Mutating a minibinder against a Planctomycetota acylphosphatase

The starting design is an 88-residue helical minibinder that lies against its target, an acylphosphatase from Planctomycetota, using its second and third helices. All structures and outcomes here come from computation, and none has been measured.

Target sequence: MERRSVRFVGRVQGVGFRMTAREVAGECALTGWVRNEPDGSVTMEIQGEPGKIEACLDSIESRTAGRVDHRHEDKIPPVPSERGFEIRF

Starting binder: EPPRLPPGMTAEQVKAAMKAHAREPMRRFAAGEITEEEAADALDGIFTELARYRKAHGLEGDPEFIRADRETREFVQRNYNELLRALQ

Backbone model:
């Protein structure tokens, strides 16, 4: 089990990115959240099997109607017993 | 597109106004009038206006306005999650 903090930069707001992220994370059995930031970026925390996290992030970028110009990731401590993937405000 | 807040509001008045503005996009989404993306974008706009208000009035460091922002986010998050559960 691994948890990552991810920041997406590009045309990532107003294009359904958060709903896409939730759908793909659910398909990959991953937990966490995704949030629009005031600076136009999208942040995400995502947790689960590392190979599934990689596949999920790639699939989000592939399926989005927007365009990811930059993706920055950090490994962060897992959250025990986290369930589901939510859009956060 | 929440209405712009008038000058001279207290933190409690701003919180109450933003919570009231949050109810409409959630109502419209529940009624099928707008998509989830449109509702989520409208809810983001509330926090854009809160940030604009705090900046315009020199309140970015004011602890009552910081608390009002946090409490408004908690309200919006709780009600959004409840709405999604009710629609399943």
């Amino acid at each position: 089990m691994e948890r990552r903090s991810v920041r997406f930069v590009g045309r990532v707001q107003g294009v359904g990115f958060r709903m896409t992220a939730r759908e793909v994370a659910g398909e990959c059995a991953l937990t966490g959240w995704v949030r629009n930031e005031p600076d136009g970026s999208v942040t995400m925390e995502i947790q689960g099997e590392p190979g599934k996290i990689e596949a999920c992030l790639d699939s989000i970028e592939s399926r989005t109607a927007g365009r990811v110009d930059h993706r920055h990731e950090d490994k962060i401590p897992p959250v025990p017993s986290e369930r589901g993937f939510e859009i956060r405000f | 597109e929440p209405p712009r807040l008038p000058p001279g509001m207290t933190a409690e008045q701003v919180k109450a106004a933003m919570k009231a503005h949050a109810r409409e996009p959630m109502r419209r989404f529940a009624a099928g009038e707008i998509t989830e993306e449109e509702a989520a974008d409208a809810l983001d706009g509330i926090f854009t206006e809160l940030a604009r208000y705090r900046k315009a009035h020199g309140l970015e460091g004011d602890p009552e306005f910081i608390r009002a922002d946090r409490e408004t986010r908690e309200f919006v998050q709780r009600n959004y999650n409840e709405l999604l559960r009710a629609l399943q």

On binder helix 2, Glu36 and Glu37 rest against the target's Met19. Glu36 also forms a salt bridge with target Arg22, while Glu37 hydrogen-bonds to the loop backbone at target Val15 and Gly16. The binder's Asp41 and Asp44 both pair with target Arg18, and Asp44 hydrogen-bonds to target Asn36.

The target's last residue, Phe89, sits among the binder's Ala40, Leu43, Val76 and Tyr80. From helix 3, Gln77 hydrogen-bonds to the target backbone at Ile87 and Phe89, and Asn81 to target Glu86. Each step mutates the best design so far, called the parent, and is compared with it.

Step 1. Y80P ranks far worse than the parent. Tyr80 packs against target Phe89, whereas proline keeps no stable contact, and the binder's hydrogen bonds to target Ile87 and Glu86 go too. Proline probably does double damage by removing an aromatic surface and disturbing helix 3.

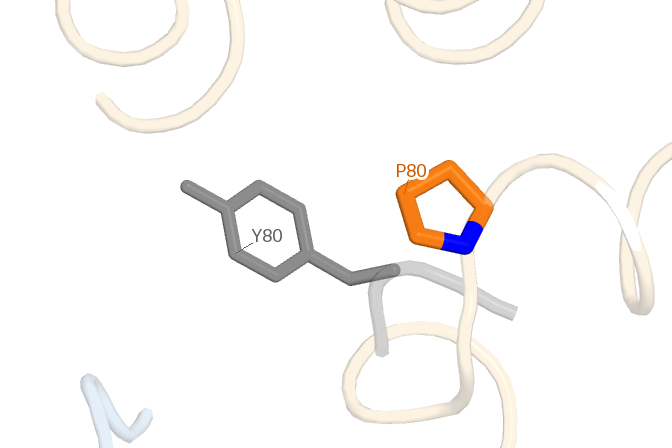
Y80P, with the old binder laid onto the new pose and no target residue near enough to draw; in close-ups, old side chains are gray, new ones orange and target residues blue. These views use one predicted model apiece and draw its polar contacts as dashes; only those that persist from model to model count as bonds in the text.

Step 2. E36S/D41L/D44I/R73W comes out far behind in the prediction. Helix 2 gives up its salt bridges to target Arg18 and Arg22, and the pose shifts. Ile44 now packs against target Arg18 and Phe89, and Trp73 against target Pro38 and Phe89. The added packing apparently cannot replace the charge pairing, though no single mutation can be blamed.

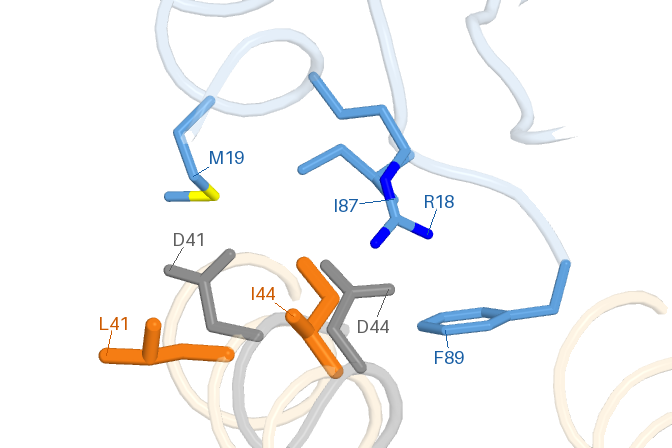
D44I and D41L, with the old binder laid onto the new pose, beside target Arg18, Met19, Ile87 and Phe89.

Step 3. D44S is predicted to be beneficial and becomes the parent. Serine trades the aspartate's links to target Arg18 and Asn36 for a hydrogen bond to Arg18. The backbone of binder Ala40 now also bonds to that arginine, and binder Ala51 reaches target Pro38, although Glu37 loses its bond to target Val15 and binder Arg73 ends up near the like-charged target Arg35. With Asp41 already supplying a charge, a smaller polar residue may let helix 2 settle better.

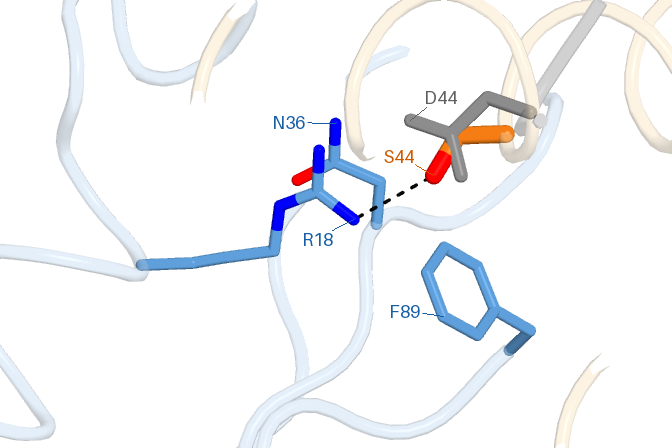
D44S with target Arg18, Asn36 and Phe89.

Step 4. E36F/A40V/R73V/Y80M is expected to hurt badly. The variant cannot be placed reliably on the target, so its contacts are unknown. In the parent, Glu36 pairs with target Arg22 and the other mutated residues all touch target Phe89, so both patches may be disrupted together.

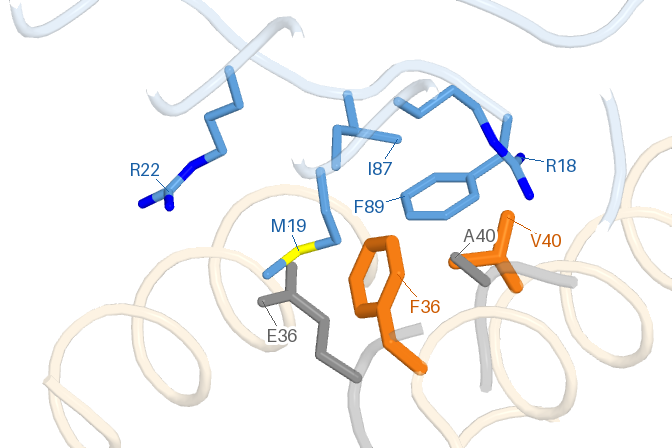
E36F and A40V with target Arg18, Met19, Arg22, Ile87 and Phe89.

Step 5. D41P is predicted to be strongly deleterious. The salt bridge from position 41 to target Arg18 disappears, along with the Ala40 bond to that arginine and the Glu36 bridge to target Arg22. Helix 3 picks up some contacts, seemingly without compensating. Proline both removes a charge and is likely to strain the helix, and this step cannot separate the two effects.

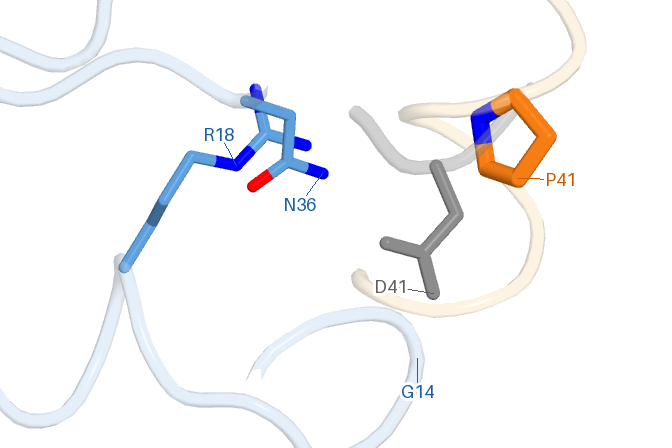
D41P with target Gly14, Arg18 and Asn36.

Step 6. H21F is predicted to be neutral, and the parent stays. Neither histidine nor phenylalanine at this helix 1 position makes lasting contact with the target, which fits the lack of change.

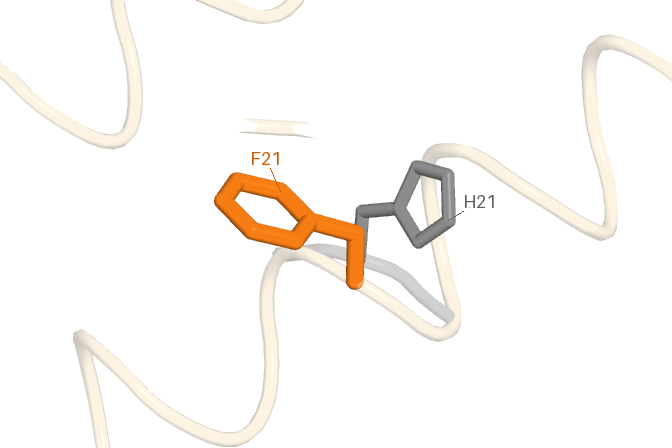
H21F, with no target residue near enough to draw.

Step 7. P3F/V14A/R78E/N81R comes out ahead in the prediction, and all four mutations are carried forward. Only position 81 contacts the target: arginine turns a hydrogen bond with target Glu86 into a salt bridge, while coming close to the positive target Arg88. That pairing is a plausible contributor, but it is never tested alone, and the other mutations could act through the binder's fold or overall charge.

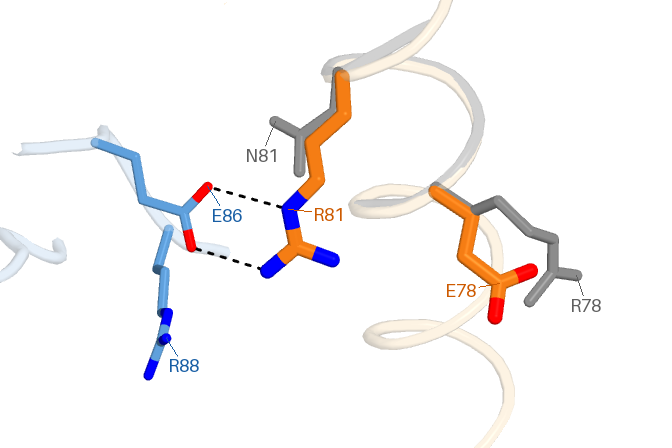
N81R and R78E with target Glu86 and Arg88.

Step 8. With D41N/L43F/Q77A/R81K, the design ranks much worse. No trustworthy pose emerges. Asparagine lacks the charge that pairs with target Arg18, alanine cannot make Gln77's hydrogen bonds to the target backbone, and phenylalanine may crowd target Phe89. Any of these could matter, as could the shorter lysine opposite target Glu86.

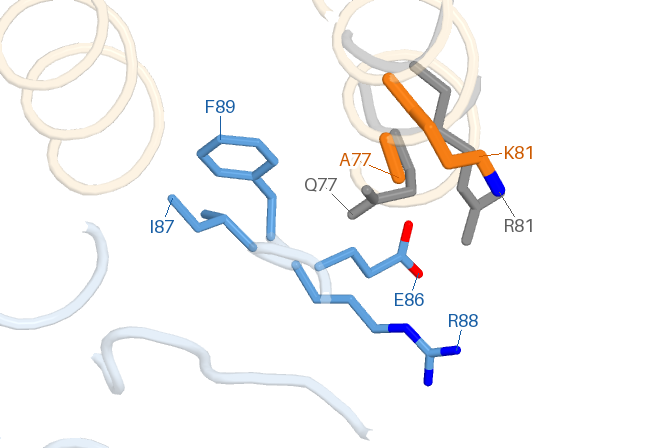
Q77A and R81K, with the variant laid onto the parent's pose, beside target Glu86, Ile87, Arg88 and Phe89.

Step 9. E36L/E37A/D41N/R73F falls far behind in the prediction. Positions 36, 37 and 41 all lose their hold on the target, and the binder adopts another pose, with Phe73 against target Val15 instead of Arg73 against target Phe89. Stripping these acids probably removes much of what orients helix 2 on the arginine-bearing target helix.

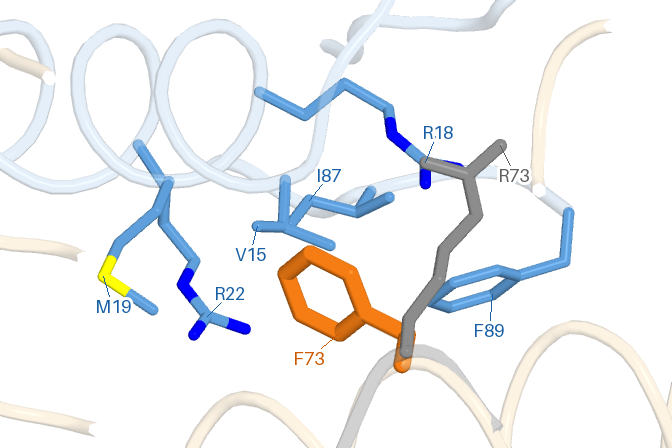
R73F, with the old binder laid onto the new pose, beside target Val15, Arg18, Met19, Arg22, Ile87 and Phe89.

Step 10. E37S ranks about level with the parent and is not kept. Serine still touches target Met19 but drops the packing and backbone hydrogen bond at target Gly16. Those loop contacts therefore look dispensable.

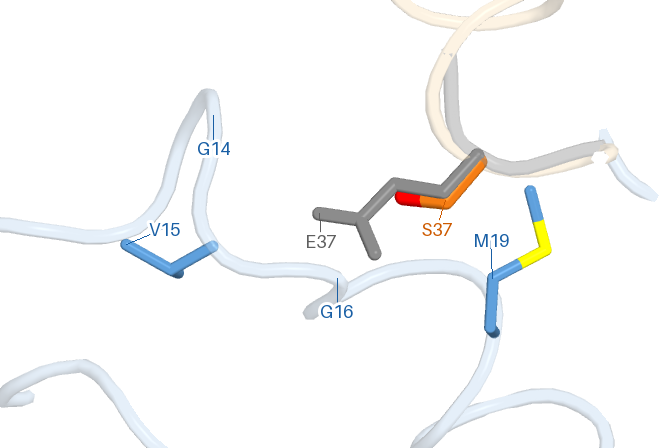
E37S with target Gly14, Val15, Gly16 and Met19.

Step 11. E36T is expected to hurt. Threonine preserves the packing on target Met19 but cannot form the salt bridge to target Arg22. The charge pair thus seems to matter, though threonine's poorer fit in helices could also play a part.

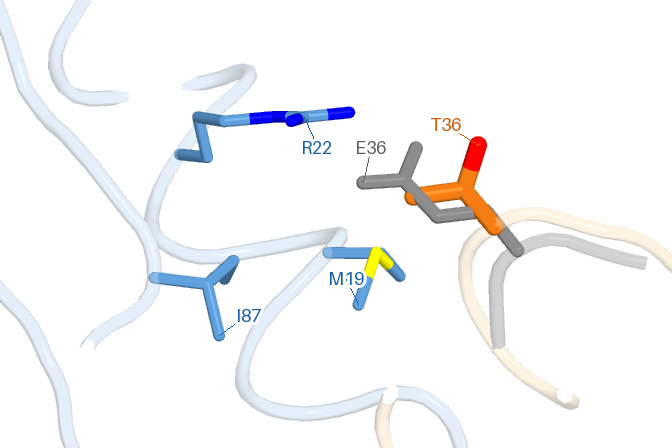
E36T with target Met19, Arg22 and Ile87.

Step 12. E37Y ranks worse. Tyrosine packs against target Gly16 and Met19, as glutamate does, but without the backbone hydrogen bond. Serine loses that bond at no evident cost, so the contacts do not explain this result; the ring may simply be too bulky beside the loop.

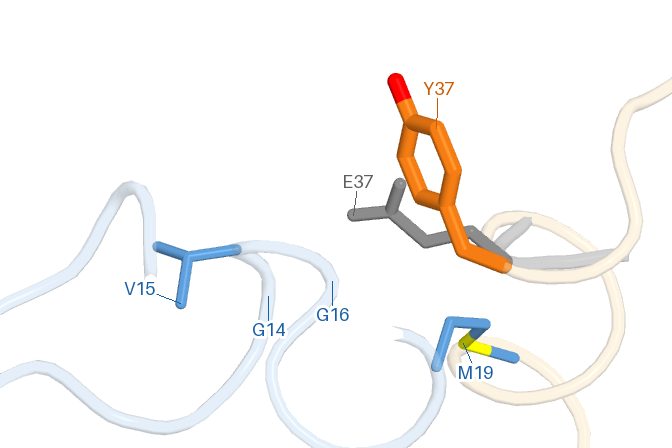
E37Y with target Gly14, Val15, Gly16 and Met19.

Step 13. For E37Q the prediction is essentially unchanged, so Glu37 remains. Glutamine retains the packing on target Gly16 and Met19 while losing the charge and the hydrogen bond, again suggesting that neither is needed here.

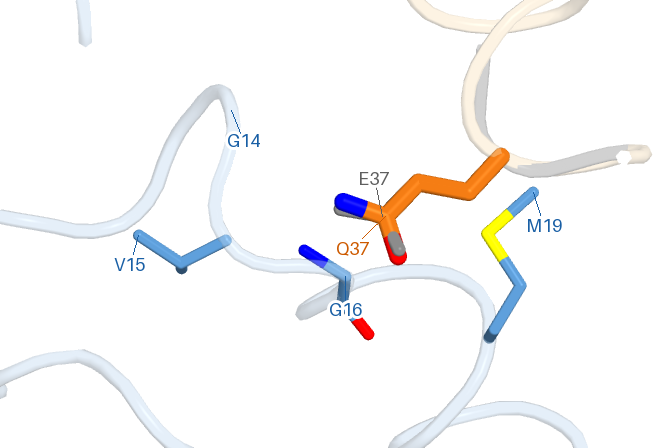
E37Q with target Gly14, Val15, Gly16 and Met19.

Step 14. E36Q/E37N/S44V/Y80F is predicted to be severely deleterious. The swaps look modest, yet the binder has no dependable placement. Gln36 cannot form a salt bridge with target Arg22, and Val44 has no hydroxyl for target Arg18. These losses may add up, but the amide at 37 and the missing hydroxyl at 80 cannot be ruled out.

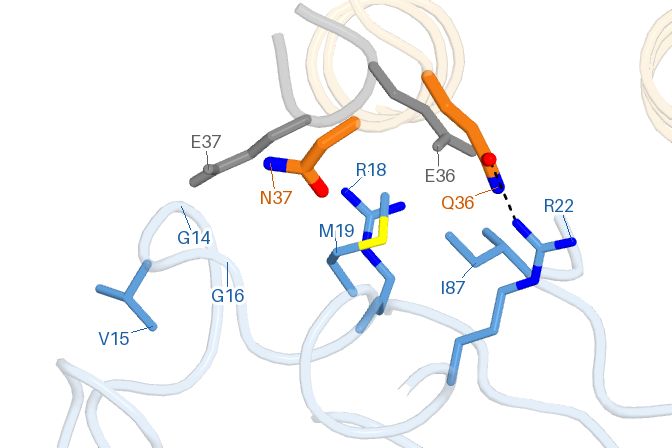
E37N and E36Q with target Gly14, Val15, Gly16, Arg18, Met19, Arg22 and Ile87.

Step 15. E37D is predicted to be neutral and is not adopted. The shorter acid keeps its contact with target Met19 and lets go of target Gly16, much as serine does. Position 37 appears to accept a range of small or medium polar side chains.

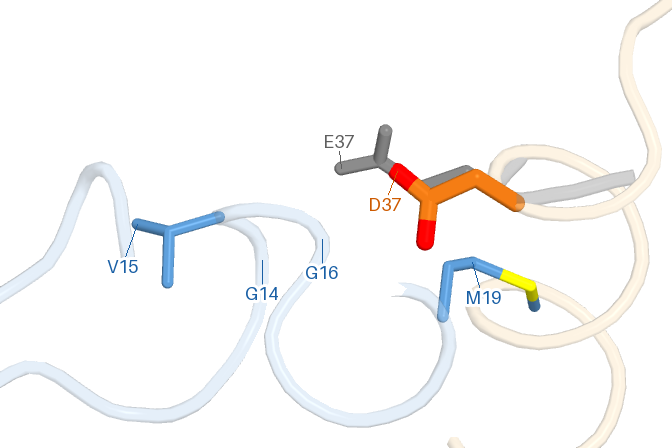
E37D with target Gly14, Val15, Gly16 and Met19.

Step 16. P25A/A42S/S44D/E78K comes out behind in the prediction. Of these positions only 44 touches the target, and aspartate restores its original links to target Arg18 and Asn36. Binder Glu37 regains contact with target Val15, but the Ala40 bond to target Arg18 and the Ala51 contact with target Pro38 vanish. This mirrors step 3 and is consistent with serine being preferred, although the other mutations may share the cost.

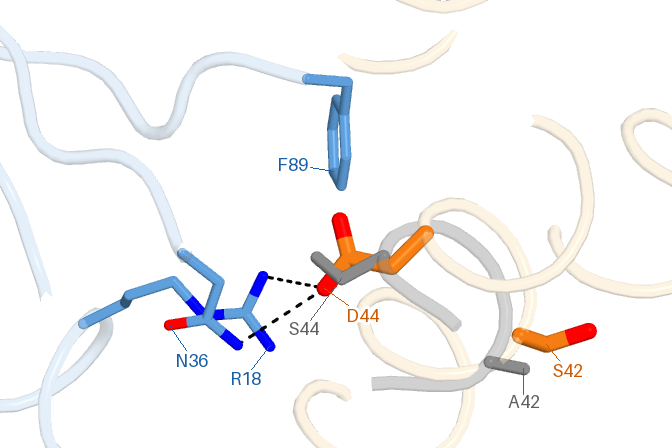
S44D and A42S with target Arg18, Asn36 and Phe89.

Step 17. F47Q is predicted to be deleterious. In the parent, Phe47 packs against target Phe89, whereas glutamine leaves that ring and only grazes target Pro38. A polar amide is presumably a poor substitute in the hydrophobic lining around Phe89.

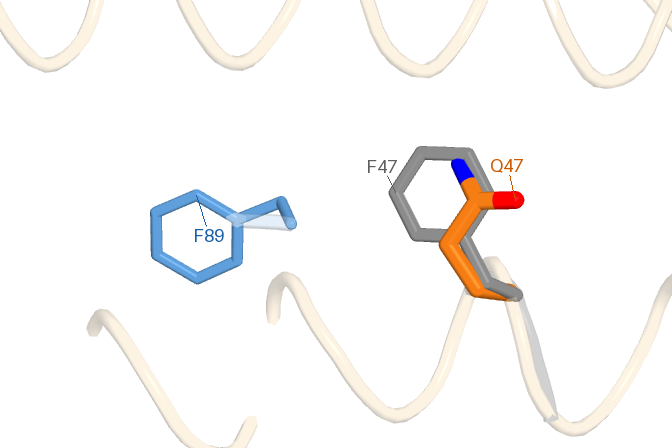
F47Q with target Phe89.

Step 18. E36D/S44D/F47L/L84I ranks far worse. Asp36 still pairs with target Arg22, Leu47 still packs on target Phe89, and position 84 stays marginal. Binder Tyr80 even gains contacts with target Arg22 and Ile87. Asp44 again comes with loss of the Ala40 bond to target Arg18 and the Ala51 contact with target Pro38, but the contacts do not account for so large a drop.

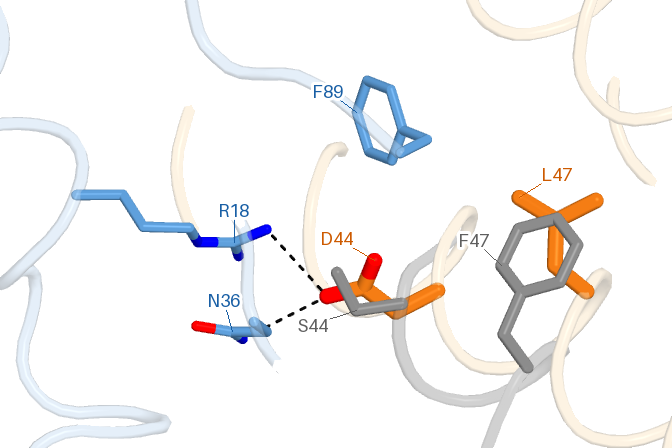
S44D and F47L with target Arg18, Asn36 and Phe89.

The best design overall is the one from step 7, carrying P3F/V14A/D44S/R78E/N81R. It ranks better than the start, and its interface is predicted with confidence.

Final binder: EPFRLPPGMTAEQAKAAMKAHAREPMRRFAAGEITEEEAADALSGIFTELARYRKAHGLEGDPEFIRADRETREFVQENYRELLRALQ

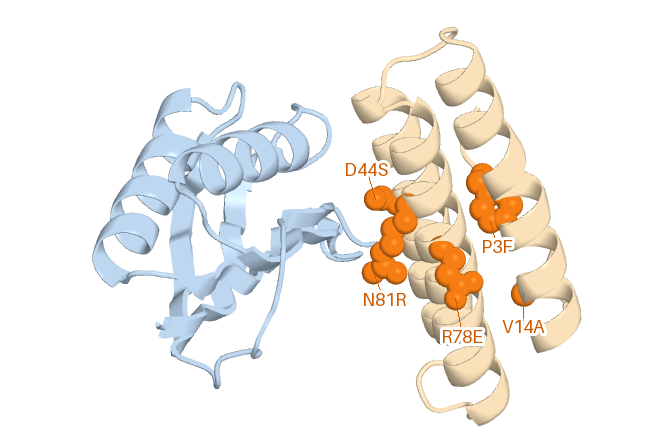
The final complex, with the target pale blue, the binder pale orange and side chains that differ from the start as orange spheres.

For this target, the predictions favor a binder that meets Arg18 and Arg22 with well-placed acids while enclosing Phe89. On binder helix 2, that means glutamate at 36 for target Arg22, aspartate at 41 for target Arg18, and serine rather than another aspartate at 44. Position 37, against target Met19, is more forgiving and takes glutamate, aspartate, glutamine or serine.

Around target Phe89, the favored design has a largely hydrophobic lining of Ala40, Leu43, Phe47, Val76 and Tyr80, with the clearest single-mutation evidence at 47. It also keeps Gln77 bonded to the target's terminal backbone and Arg81 opposite target Glu86, though neither is tested alone. The predictions argue against proline at 41 or 80, tyrosine at 37, glutamine at 47, and trading several of the helix 2 acids for uncharged residues at once.